Student: The target is a TonB C-terminal domain-containing protein from Chryseobacterium, with this sequence: MKKLIVLVLLISFAKVFAQENAMPNKEIVSSNNNIYEEVDKMPEYPGGLNLFRKNFSQNFDISKINGSGTMKSEVQFVISKEGMITDITVTGNNRSMNKEMERTIKALSITRWKPAEIKGYPVKYKFRLPMTMNL

The starting antibody Fv is: VH: QVELVQSGAEVKKPGESLKISCKGSGYGESPYQYGWVRQAPGKGLEWMGIIDMKYDVTRYSPSFQGQVTISADKSISTAYLQWSSLKASDTAMYYCATQGPMMRDHSYWGQGTLVTVSS VL: DIALTQPASVSGSPGQSITISCTGTSSDLGSYNDVSWYQQHPGKAPKLMIYDVKKRPSGVSNRFSGSKSGNTASLTISGLQAEDEADYYCSSFVGTTQAHVFGGGTKLTVL

Tutor: All the structures and binding outcomes here are computed predictions, with no measurements behind them.

Student: Numbering sequentially along each chain, the first step is light-chain S31Q. What happens?

Tutor: Ser31, in CDR-L1, has no consistent contact with the target. Predicted binding is reduced by the mutation, so the starting design remains our template, the best design so far. The glutamine only grazes target Lys114 and the binder's pose shifts, but the contacts offer no clear cause.

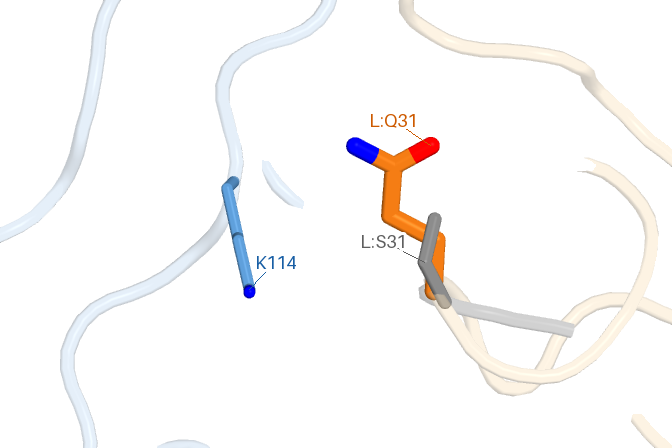
Light-chain S31Q beside target Lys114, with the old side chain gray, the new one orange and target residues blue. Only one of the repeated predictions is pictured each time, with dashes for its possible hydrogen bonds; the text goes by what most predictions agree on, which may be fewer bonds.

Student: What about heavy-chain Y55E?

Tutor: Tyr55, in CDR-H2, rests against target Ile88, Lys106 and Ser109. Predicted affinity falls sharply, and the template keeps its tyrosine. The variant cannot be placed reliably on the target. A short, charged side chain is probably a poor substitute for a broad ring on this partly nonpolar surface.

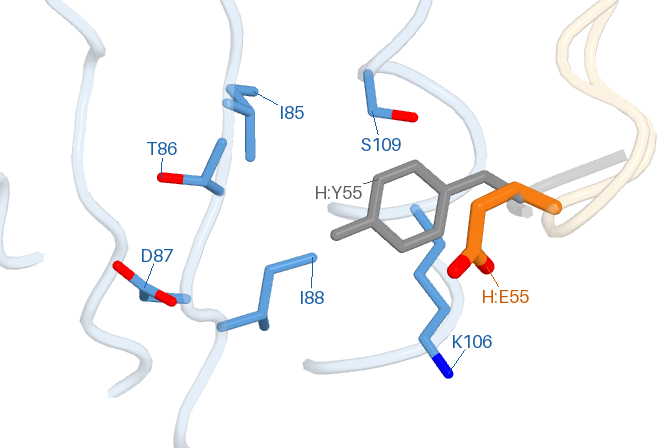
Heavy-chain Y55E laid onto the earlier design's pose, with target residues including Ile88, Lys106 and Ser109.

Student: How does light-chain Q98L fare?

Tutor: Gln98, in CDR-L3, just brushes target Thr111. Leucine is computed to be favorable, and this design becomes the template. Leu98 lightly touches target Tyr45, Asn55, Ala107, Leu108, Ile110 and Thr111. Nearby, light-chain Phe93 settles against target Pro46, and the light-chain Gly95 backbone gains a hydrogen bond to target Asn55. Leucine likely suits this largely hydrophobic patch and helps seat the loop.

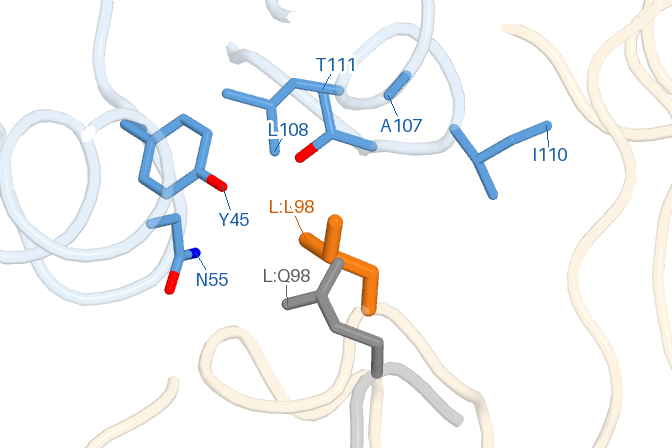
Light-chain Q98L, with the old binder laid onto the new pose, near target Tyr45, Asn55, Leu108, Ile110 and Thr111.

Student: And light-chain L98W, at the same position?

Tutor: This swaps the leucine and its spread of light contacts for a much larger ring. Predicted binding is reduced, so Leu98 stays. Tryptophan presses against target Asn55, Ala107 and Leu108, but the hydrogen bond from light-chain Gly95 to target Asn55 disappears. The bulk may nudge the loop out of position.

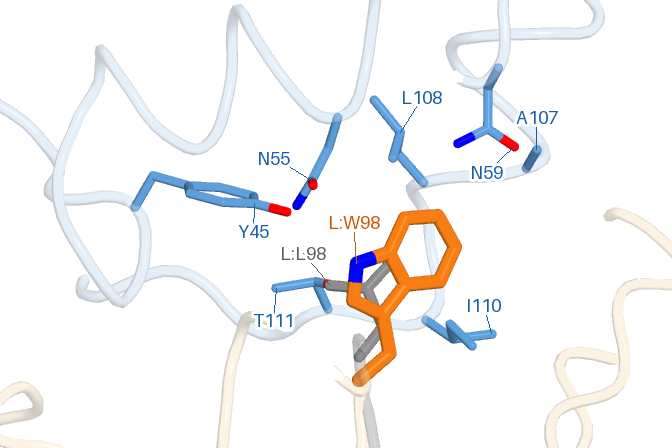
Light-chain L98W among target residues including Asn55, Ala107 and Leu108.

Student: What does heavy-chain P101R do?

Tutor: Pro101, in CDR-H3, lies against target Glu82 and Met84. The mutation is computed to be unfavorable and is dropped. Despite its opposite charge, arginine only skims Glu82, and it loses Met84. Light-chain Leu98 gains closer contact with target Asn55, while light-chain Gly95 loses its hydrogen bond there. Proline's compact, rigid ring may matter more here than charge.

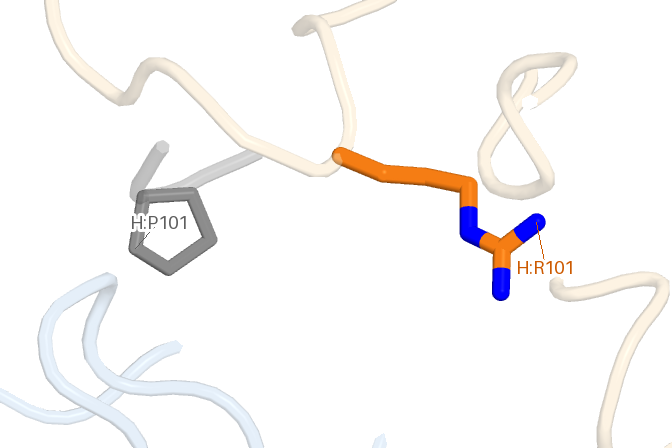
Heavy-chain P101R, with the old binder laid onto the new pose and no target residue near enough to draw.

Student: The next step is heavy-chain Y55V. How does that compare?

Tutor: In the current template, Tyr55 hydrogen-bonds to the backbone of target Ile85 as well as covering Ile88, Lys106 and Ser109. With valine, predicted binding is greatly reduced, and the template stands. No dependable binding arrangement emerges. Valine is hydrophobic, but it has no hydroxyl and is presumably too short to span the patch.

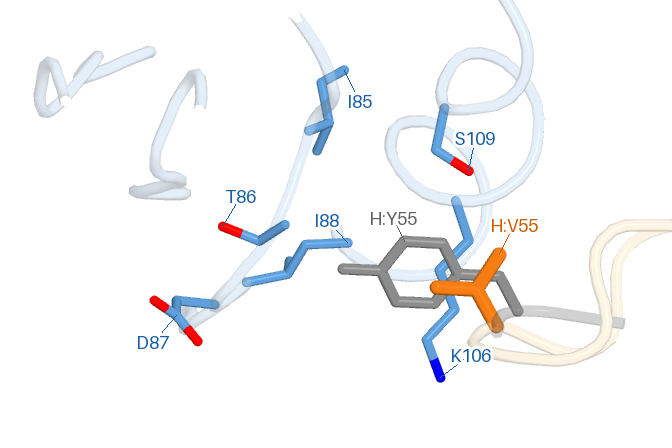
Heavy-chain Y55V with target Ile85 through Ile88, Lys106 and Ser109.

Student: And heavy-chain Y55M?

Tutor: Methionine replaces the same ring and its bond to target Ile85. Predicted affinity falls, though less than with valine, and Tyr55 is retained. Of its contacts, methionine keeps only target Ile88. Elsewhere, heavy-chain Arg59 gains a hydrogen bond to the target Ala107 backbone, and light-chain Asp52 a salt bridge with target Arg112. However, heavy-chain Tyr32 loses target Met84, and heavy-chain Arg104 loses its bond to the target Trp113 backbone. A longer nonpolar chain seems to do only part of tyrosine's job.

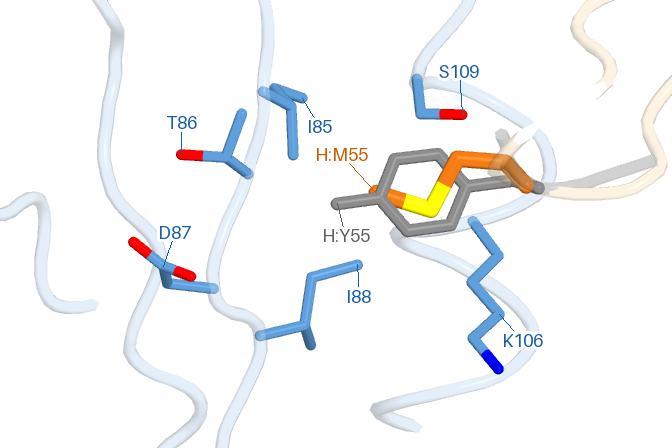
Heavy-chain Y55M near target Ile85, Ile88, Lys106 and Ser109.

Student: Heavy-chain Y55E comes up again, now with light-chain Leu98 present. What is the result?

Tutor: It removes the tyrosine that touches target Ile85, Ile88, Lys106 and Ser109. The step is computed to be strongly unfavorable, leaving the template as it is. Again the pose is too uncertain to read contacts from, which suggests that Leu98 cannot make up for the missing ring.

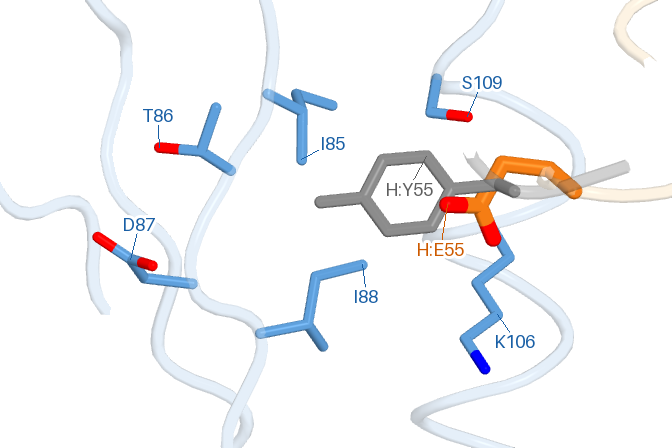
Heavy-chain Y55E alongside target Ile85 through Ile88, Lys106 and Ser109.

Student: What happens with heavy-chain Q33L and M102G together?

Tutor: Gln33, in CDR-H1, contacts target Met84 and hydrogen-bonds to the Ser109 backbone. Met102, in CDR-H3, just reaches target Glu82. Predicted affinity rises, and both mutations enter the template.

Leu33 nestles against target Met84 and Ile110, and Gly102 forms a backbone-to-backbone hydrogen bond with target Glu82. The backbones of heavy-chain Gln99 and Gly100 now bond to target Arg112. Heavy-chain Arg104 gains a bond to the target backbone at Glu44 and loses that at Trp113. Heavy-chain Tyr32 loses target Met84, and light-chain Tyr32 loses target Pro46. Leucine plausibly suits its nonpolar neighbors while glycine lets CDR-H3 approach closely, but neither mutation can be credited alone.

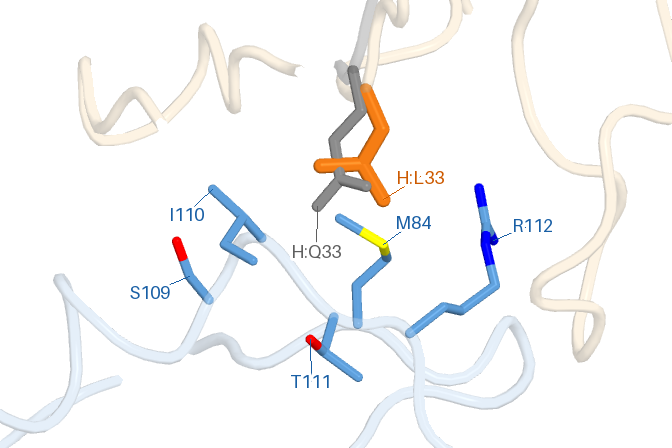
Heavy-chain Q33L with target Met84 and Ser109 through Arg112.

Student: How about heavy-chain Q99E?

Tutor: Gln99, in CDR-H3, lies along target Arg112 and bonds to it through its own backbone. Predicted binding is sharply reduced, so glutamine stays. Glutamate makes only slight contact with Arg112, and heavy-chain Gly100 also loses its bond to that arginine. One might expect a salt bridge, but the new charge appears to upset the backbone fit instead.

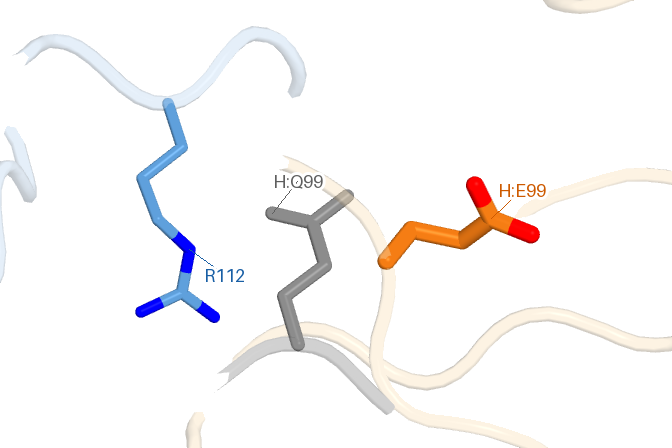
Heavy-chain Q99E beside target Arg112.

Student: What comes of pairing heavy-chain R104W with light-chain D52E?

Tutor: Arg104, in CDR-H3, hydrogen-bonds to the target backbone at Glu44 and Arg112. It also leans on target Pro46, Arg112 and Lys114, despite that lysine's like charge. Asp52, in CDR-L2, forms a salt bridge with the same lysine. The pair is computed to be unfavorable, and neither is kept.

Trp104 sits against target Thr111 instead, and Glu52 only grazes Lys114. Light-chain Tyr32 gains target Pro46 and Leu51, but heavy-chain Asp52 and Gln99 lose their packing with target Ile110 and Arg112, respectively, and heavy-chain Gly102 loses its bond to target Glu82. The broken polar links probably matter, though the mutations' effects cannot be separated.

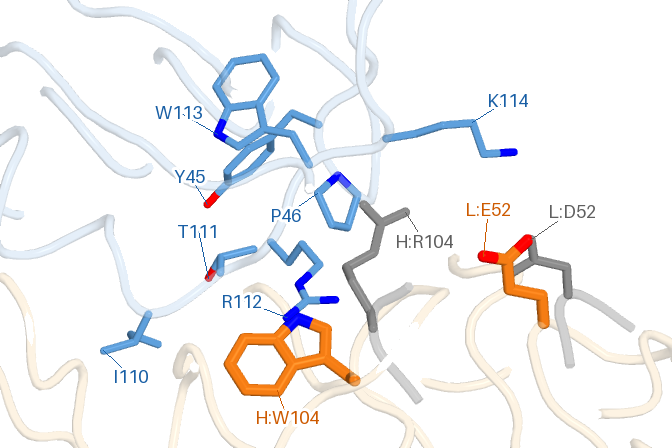
Heavy-chain R104W and light-chain D52E with target Tyr45, Pro46 and Ile110 through Lys114.

Student: And D52N, on the heavy chain?

Tutor: This Asp52, in CDR-H2, hydrogen-bonds to target Ser109 and touches Ile110. Predicted binding is improved, making this the template. Asparagine keeps a bond to Ser109 and also bonds to its backbone. The likely reason is that the amide, though similar in size, can donate a hydrogen to a backbone carbonyl, which a carboxylate cannot.

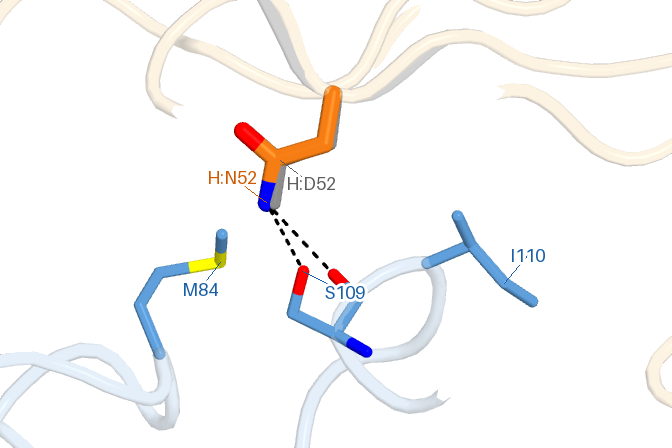
Heavy-chain D52N near target Met84, Ser109 and Ile110.

Student: What about heavy-chain K54R with light-chain T96N?

Tutor: Lys54, in CDR-H2, brushes target Thr86, while Thr96, in CDR-L3, rests on target Leu51. Predicted binding is essentially unchanged, and the template takes neither. Arg54 skims target Ile85 and Thr86, and Asn96 skims target Leu51, Lys54 and Asn55. These positions may be tolerant, or the effects may cancel.

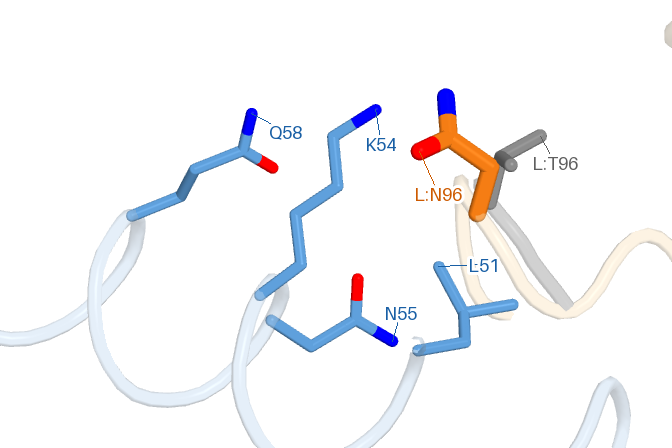
Light-chain T96N with target Leu51, Lys54, Asn55 and Gln58.

Student: How does heavy-chain Y55E behave in this template?

Tutor: Tyr55 still bonds to the target Ile85 backbone and covers Ile88, Lys106 and Ser109. Predicted affinity falls steeply, so tyrosine remains. This time glutamate does find a salt bridge with target Lys106, but it loses tyrosine's other partners. Heavy-chain Val57 also loses target Ile110, heavy-chain Arg104 its bond to target Arg112, and light-chain Thr96 its packing with target Leu51. Charge pairing apparently cannot replace the ring and hydroxyl.

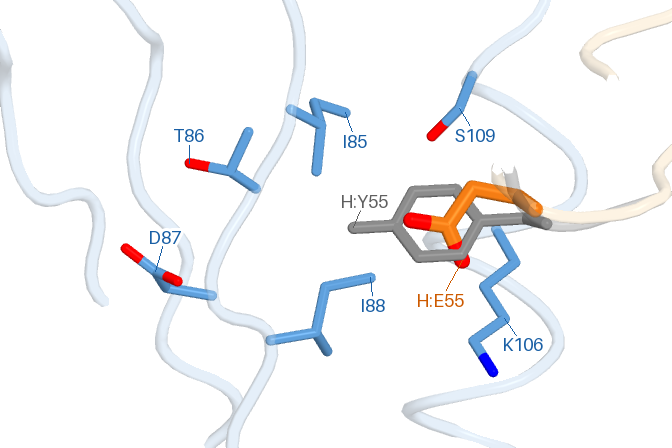
Heavy-chain Y55E among target residues including Ile85, Ile88, Lys106 and Ser109.

Student: What does heavy-chain N52L give?

Tutor: Asn52 hydrogen-bonds to target Ser109 and its backbone. Leucine is computed to be highly unfavorable and is not carried forward. It fits against target Ser109 and Ile110, but its side chain cannot hydrogen-bond. Heavy-chain Tyr55 loses its bond to target Ile85, and heavy-chain Leu33 and Gln99 lose packing with target Thr111 and Arg112, respectively. Heavy-chain Arg59 gains a bond to that threonine, while heavy-chain Arg104 nears the like charge of Arg112. Since aspartate and asparagine both fare better, polar bonding to Ser109 probably helps align the interface.

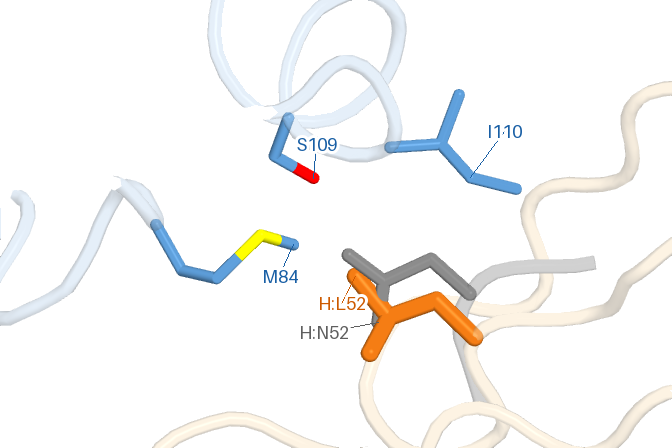
Heavy-chain N52L beside target Met84, Ser109 and Ile110.

Student: And heavy-chain T58L?

Tutor: Thr58, in CDR-H2, has only glancing contact with target Ile110. Predicted binding is reduced, and threonine stays. Leucine touches Ile110 just as lightly, so the contacts do not explain the result.

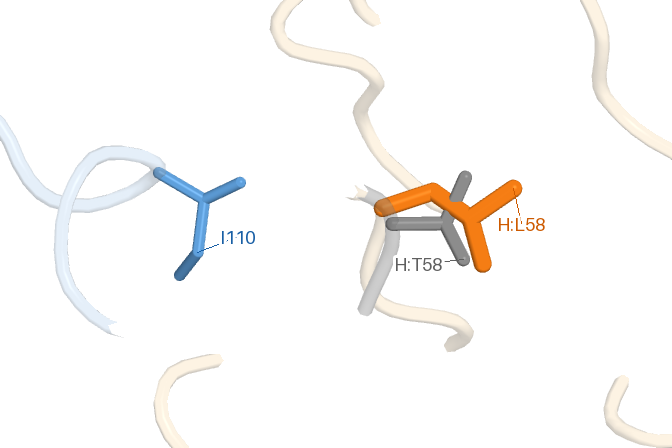
Heavy-chain T58L next to target Ile110.

Student: Which design is best overall?

Tutor: The one carrying light-chain Q98L and heavy-chain Q33L, M102G and D52N. Its predicted binding is greatly improved over the start, and its interface is modelled with confidence. Its sequence is: VH: QVELVQSGAEVKKPGESLKISCKGSGYGESPYLYGWVRQAPGKGLEWMGIINMKYDVTRYSPSFQGQVTISADKSISTAYLQWSSLKASDTAMYYCATQGPGMRDHSYWGQGTLVTVSS VL: DIALTQPASVSGSPGQSITISCTGTSSDLGSYNDVSWYQQHPGKAPKLMIYDVKKRPSGVSNRFSGSKSGNTASLTISGLQAEDEADYYCSSFVGTTLAHVFGGGTKLTVL

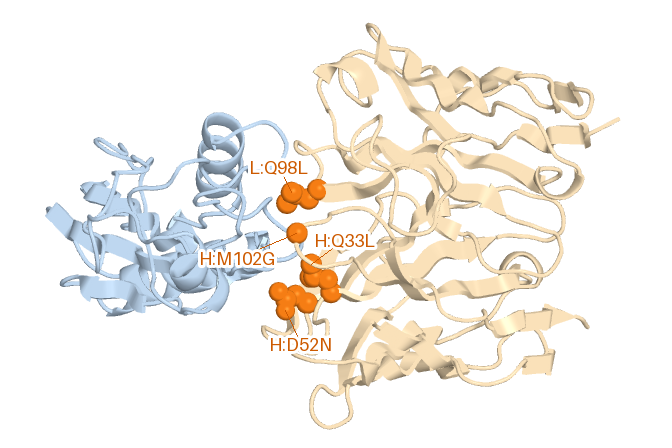
The whole final complex, with the target pale blue, the binder pale orange and side chains that differ from the start as orange spheres.

Student: So what does this target want from a binder?

Tutor: The predictions favor nonpolar side chains around target Ile110, supplied by heavy-chain Leu33, Ile50 and Val57 and light-chain Leu98. They favor tyrosine at heavy-chain 55, covering target Ile88, Lys106 and Ser109 while bonding to Ile85, and a small amide at heavy-chain 52 for target Ser109. In CDR-H3, they favor a backbone from Gln99 to Gly102 that reaches target Arg112 and Glu82. Heavy-chain Arg104 and light-chain Asp52, changed only as a pair, add polar links to the target's backbone and its Lys114.

They argue against glutamate, valine or methionine at heavy-chain 55, leucine at heavy-chain 52 and tryptophan at light-chain 98. They also discourage adding a charge merely because its opposite lies nearby, as at heavy-chain 55, 99 and 101, where shape and hydrogen bonding seem to count for more.